A proline in a helix of the target, an N-acetyltransferase domain-containing protein from Gammaproteobacteria, offers a small nonpolar patch amid lysine and arginine side chains. A 64-residue minibinder is modelled against this site. The structures and binding effects described here may be plausible, but all are computed, not measured.

Target sequence: MNNVIITQLDPVKVPLVKRFYKEHYPTGKANKSELIYSLLLDNELCGIVRFRTIENNRLLTGMAISKQHRGKQLGSQLMDYCAQHTLTEDDYCFAYAHLTNFYARHLFIQIDPKDLPNGLRVLYERYSNSGKDLIPMHYQQNC

Starting binder: QIEFRVYPLDNGRYMLFINGEYIIMTRGQFEDFIQFLREDAEDDEEDERLLDELDEFLAEAEAQ

In silico complex, binder last:
Amino acid sequence: MNNVIITQLDPVKVPLVKRFYKEHYPTGKANKSELIYSLLLDNELCGIVRFRTIENNRLLTGMAISKQHRGKQLGSQLMDYCAQHTLTEDDYCFAYAHLTNFYARHLFIQIDPKDLPNGLRVLYERYSNSGKDLIPMHYQQNC
Amino acid sequence: QIEFRVYPLDNGRYMLFINGEYIIMTRGQFEDFIQFLREDAEDDEEDERLLDELDEFLAEAEAQ
């Protein structure tokens, strides 16, 4: 079948992420200070996820799979890799309502916004006030 | 240091080697990548020199 390779992106390659977001996630932004994982399918860049540090926590953000390859479970493979290599209980995400089941399958639990750590709560409120309908979730490992 | 090599492929695609990884792109994707790479390099003189080397490599690759 097809060959999937997931790696931590070298910061000098951030322009690849910007090109990818232009095509597949136009509101996405990336910078060299973020922890970024890339997913290649048969040497084609098909997926990106970023971790943004906010005080003592991280926000999993910018999750995107190329439009041509959606429905092939690549997002799940990318999340499985993150769970094996990166995710801890310091990690949160702000999920659109239609994606909460996806993140829940990867051990993110919906929480009350008032239970967010301070820096994340301020950011969440800013996004909500700008009209984004986001649901805060917290990574809680079962082990 | 960024190491780049570019190889033309069939159907107007390119194989780009960037610091140990091969990435396949269409011509348009490649042009967008180069534009973003130049925008990032404008903040760093060292990166501008590397982009000049990339332009030379691209011209050589396209001549083949």

The binder's first helix covers that proline, P15, while its strands reach the target's T7, K13 and N43. Each round is compared with the parent sequence, the best design up to that point.

## Round 1: position 36

Swapping F to Y at position 36, in the binder's first helix, leaves predicted binding essentially unchanged. Both rings rest against the target's P15, K18 and R19, though tyrosine loses touch with K22. The added hydroxyl appears to offer little, and F36 stays.

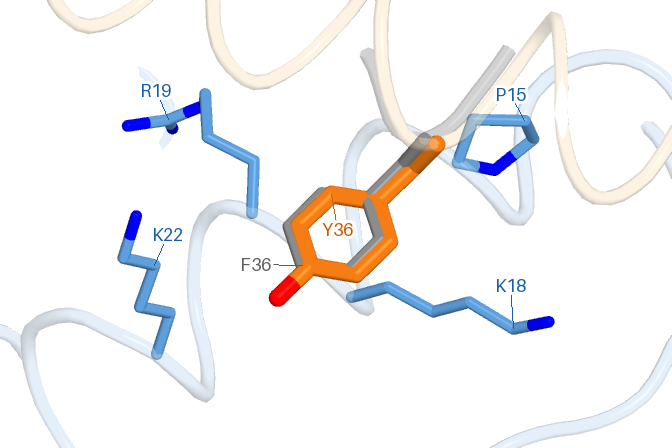
F to Y at position 36 beside target P15, K18, R19 and K22, with the old side chain gray, the new one orange and target residues blue. The close-ups each come from a single predicted structure, whose polar contacts are dashed; some don't hold up in repeat predictions, and the text doesn't count them.

## Round 2: position 22

Y to W at position 22, in the third strand, makes no appreciable difference to predicted binding. Either residue hydrogen-bonds to target N43 through the backbone, which probably makes the side chain unimportant. Binder E21 adds packing against target T7, but the swap is not kept.

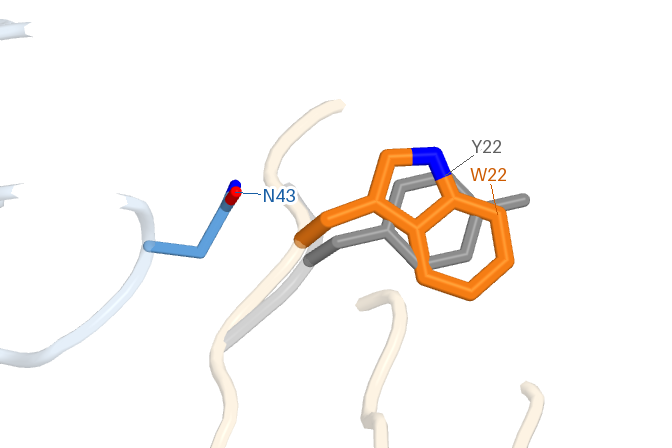
Y to W at position 22, near target N43.

## Round 3: positions 29, 33 and 36

Three first-helix swaps, Q to M at position 29, F to M at position 33 and F to L at position 36, together give a predicted loss. They remove a hydrogen bond to target E23 and the rings covering target P15. The variant cannot be placed reliably, and no single swap can be blamed. All are dropped.

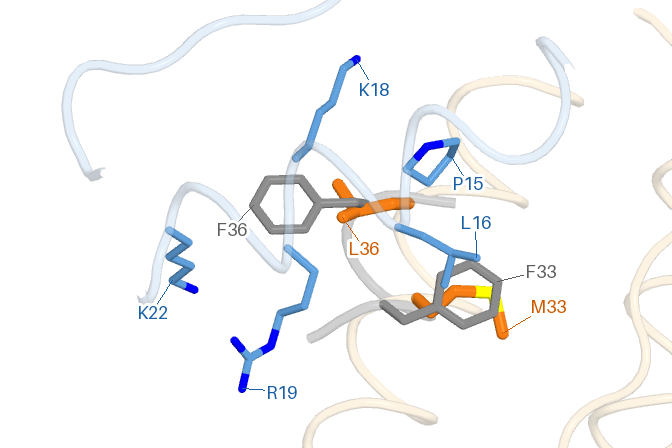
F to L at position 36 and F to M at position 33, with target P15, L16, K18, R19 and K22.

## Round 4: position 36

With F to W at position 36, predicted binding is weaker. Phenylalanine fits against the target's P15, K18, R19 and K22, whereas the tryptophan variant finds no dependable binding arrangement. The double ring may be too bulky here, and F36 remains.

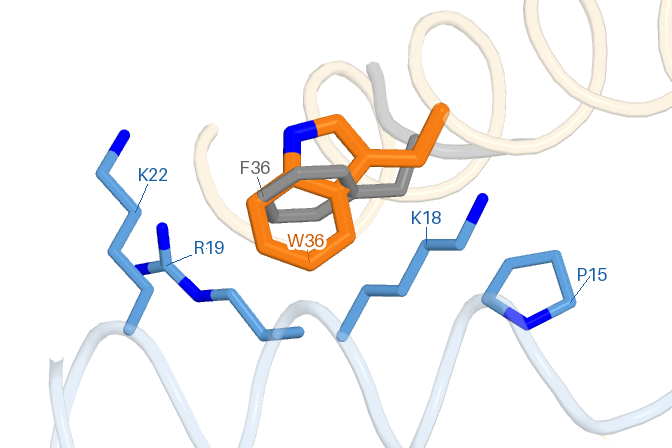
F to W at position 36, beside target P15, K18, R19 and K22.

## Round 5: position 18

I to L at position 18, in the second strand, brings a predicted gain. Leucine retains the packing and backbone hydrogen bond with target K13 but touches V12 instead of L16, which binder M25 now contacts. Moving the side-chain branch outward may improve the fit. This becomes the parent sequence.

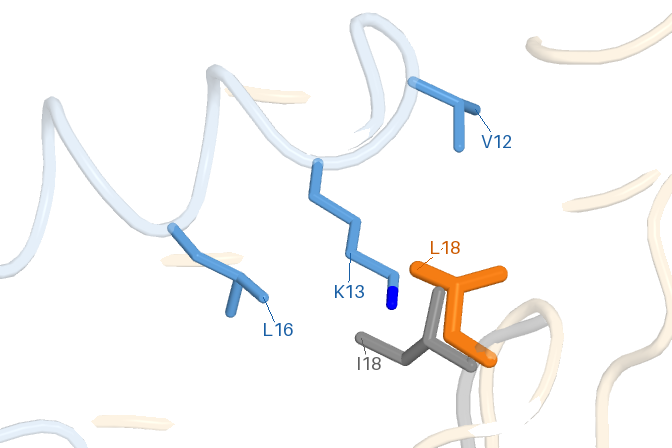
I to L at position 18, with target V12, K13 and L16.

## Round 6: position 40

Predicted binding is much weaker after swapping D to Y at position 40, in the first helix. Aspartate forms a salt bridge with target K18 that a bulky, neutral ring cannot replace, a likely reason the model no longer settles on a placement. D40 is retained.

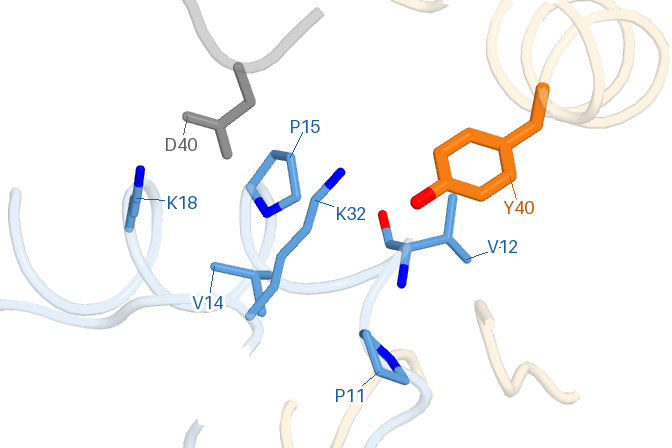
D to Y at position 40, laid onto the earlier design's pose, near target P15 and K18.

## Round 7: position 33

F to D at position 33 produces a large predicted loss. This first-helix phenylalanine covers the target's P15 and L16, and with aspartate the binder's position becomes uncertain. A short, charged group is presumably a poor match for that nonpolar surface. The swap is discarded.

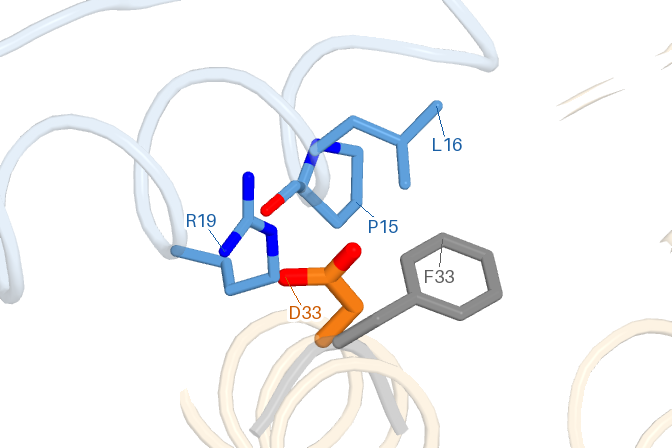
F to D at position 33, laid onto the earlier design's pose, with target P15, L16 and R19.

## Round 8: position 33

Swapping F to Y at position 33 strengthens predicted binding. The ring still covers target P15 and L16, while binder L16 gains contact with target L16 and binder D40 with P15. No hydrogen bond to the hydroxyl is seen, so the benefit may come from snugger packing nearby. Y33 joins the parent sequence.

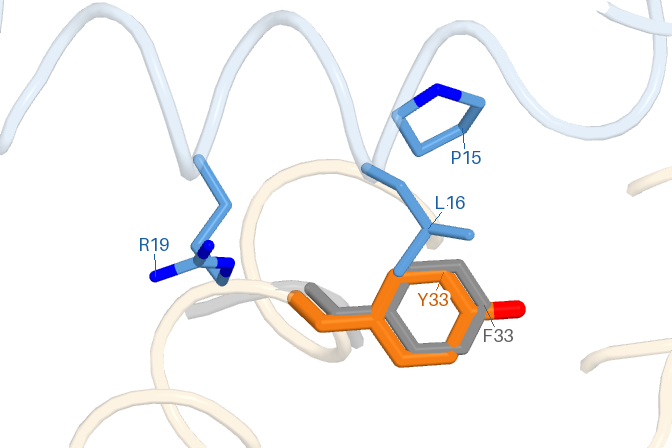
F to Y at position 33, against target P15, L16 and R19.

## Round 9: position 21

A large predicted loss follows E to Y at position 21, in the third strand. Glutamate hydrogen-bonds to target T7 and pairs with the charge of K13, whereas tyrosine only leans on T7. New packing between binder I23 and target L40 apparently cannot compensate, and E21 stays.

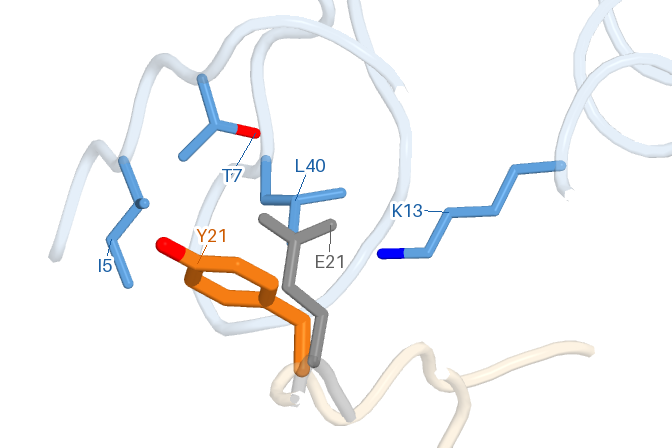
E to Y at position 21, with target I5, T7, K13 and L40.

## Round 10: position 29

On its own, Q to M at position 29 makes predicted binding much weaker. Glutamine lies along target R19 and hydrogen-bonds to E23. Methionine is similar in length but lacks the amide, which may be why no reliable complex emerges. The parent sequence keeps Q29.

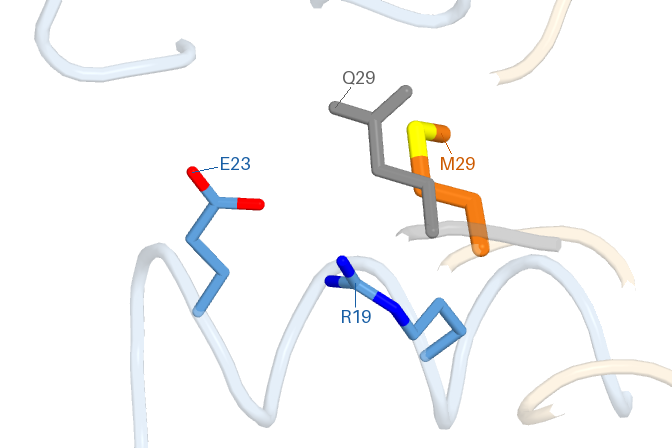
Q to M at position 29, near target R19 and E23.

## Round 11: position 16

L to E at position 16, in the binder's second strand, results in a large predicted loss. The leucine meets the target's own L16, and the glutamate variant has no well-defined docking position. Burying a charge at this nonpolar contact is probably costly, so leucine stays.

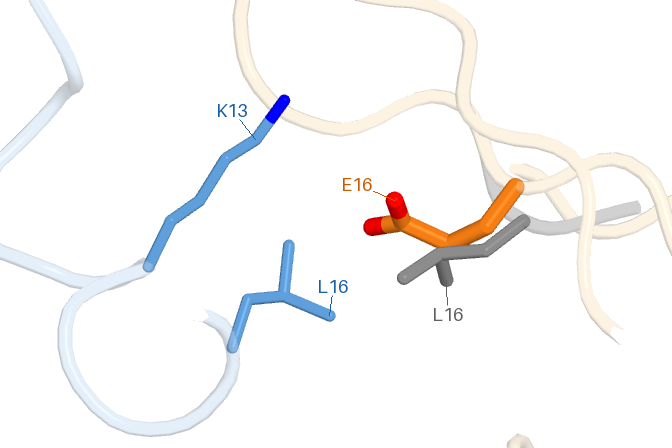
L to E at binder position 16, with target K13 and L16.

## Round 12: position 36

For F to I at position 36, the result is a predicted gain. Isoleucine keeps contact with target P15, K18 and R19 but not K22. Binder D32 also loses packing with K22, and D40 with P15. These losses do not explain the gain, though a compact side chain may sit more comfortably than a ring. I36 is carried forward.

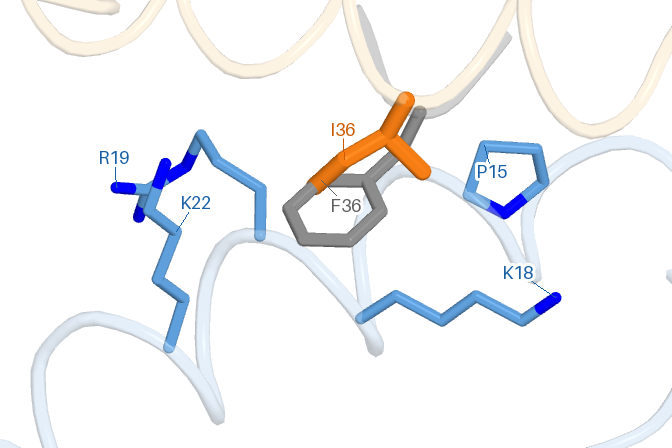
F to I at position 36, beside target P15, K18, R19 and K22.

## Round 13: position 29

Q to P at position 29 sharply weakens predicted binding. Proline still touches target R19, but the hydrogen bond to E23 disappears, the binder shifts, and its L16 leaves target L16. As with methionine, the missing amide is a likely cause, and proline may also strain the helix. Q29 remains.

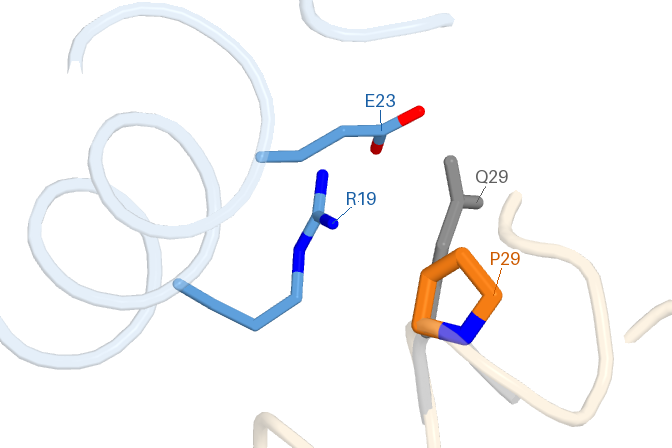
Q to P at position 29, near target R19 and E23.

## Round 14: position 44

Swapping D to E at position 44, in the loop after the first helix, gives a predicted loss. Aspartate packs and forms a salt bridge with target K32, but glutamate holds no consistent contact. The binder moves, bringing its M25 against target R19 and breaking its D47 salt bridge to K32. Length seems to matter as well as charge, and D44 is kept.

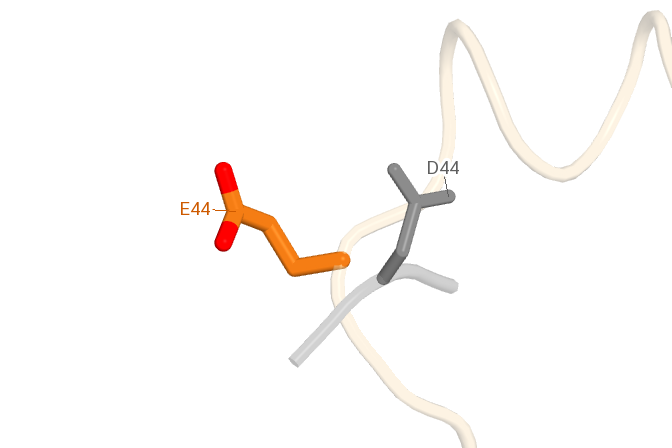
D to E at position 44, with the old binder laid onto the new pose and no target residue close enough to draw.

## Round 15: position 22

Predicted binding holds level with Y to N at position 22. The backbone hydrogen bond to target N43 survives with a small polar residue, as it does with tryptophan, suggesting that the main chain does the work. The parent sequence is unchanged.

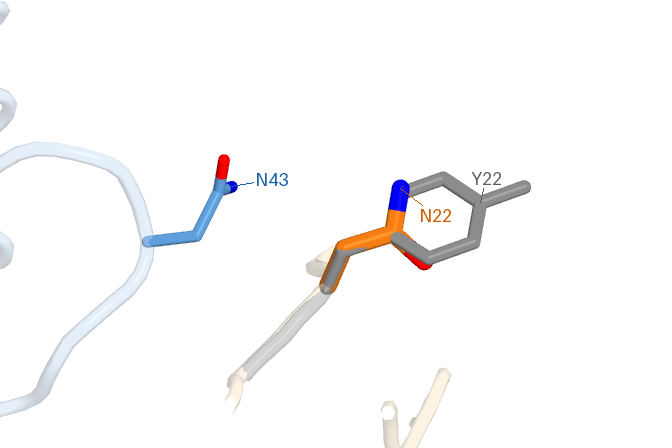
Y to N at position 22, near target N43.

## Round 16: positions 36, 46 and 47

I to L at position 36, with E to D at position 46 and D to N at position 47 in the second helix, has little net effect on predicted binding. L36 keeps target K18 and R19 but loses P15. D46 packs against target V12 and bridges to K32, both of which E46 only grazes, while N47 gives up its K32 salt bridge and just brushes P15. Binder M25 gains target R19, and binder L16 loses target L16. These changes may offset one another, and none is adopted.

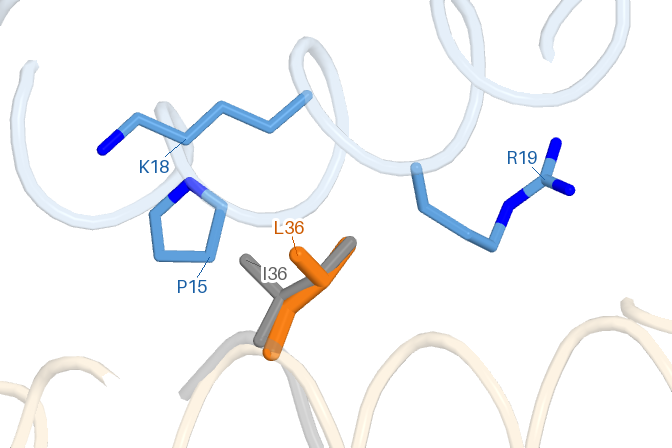
I to L at position 36, with target P15, K18 and R19.

## Round 17: positions 24, 47 and 54

Predicted binding is stronger with I to A at position 24, D to L at position 47 and L to V at position 54. In the third strand, alanine preserves the packing and backbone hydrogen bond with target N43. In the second helix, L47 trades the salt bridge to target K32 for packing against V12 and P15, while neither residue at position 54 makes lasting target contact. Binder M15 also gains target N43, and D40 regains P15. The added nonpolar cover is a plausible cause, but no swap is isolated. All three are kept.

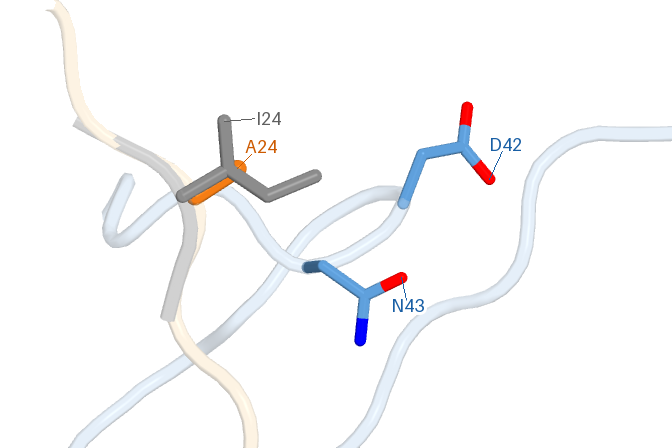
I to A at position 24, near target D42 and N43.

## The resulting design

The round 17 design is the best overall, with a confidently modelled interface and a large predicted gain over the start. It carries L18, A24, Y33, I36, L47 and V54.

Final binder: QIEFRVYPLDNGRYMLFLNGEYIAMTRGQFEDYIQILREDAEDDEELERLLDEVDEFLAEAEAQ

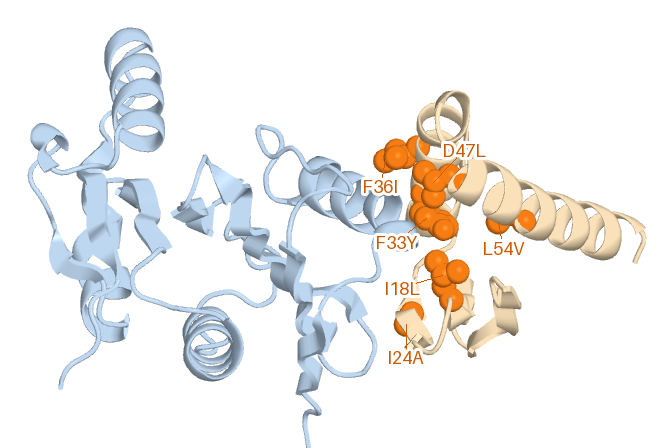
The final complex, with the target pale blue, the binder pale orange and side chains that differ from the start as orange spheres.

## What the target favors

The predictions favor nonpolar cover over the target's V12, P15 and L16. On the binder, that means an aromatic ring at position 33, preferably tyrosine, compact isoleucine at 36, and leucine at 16 and 18. Leucine at 47 also fits, though it is tested only in combination.

Around this patch, the models favor specific polar pairs: binder E21 with target T7 and K13, Q29 with E23, D40 with K18, and D44 with K32. Positions 22 and 24 hydrogen-bond to target N43 through the backbone and appear more tolerant.

Predicted losses argue against acidic residues at binder positions 16 and 33, tryptophan at 36, tyrosine in place of the acids at 21 and 40, removing the amide at 29, and lengthening the aspartate at 44.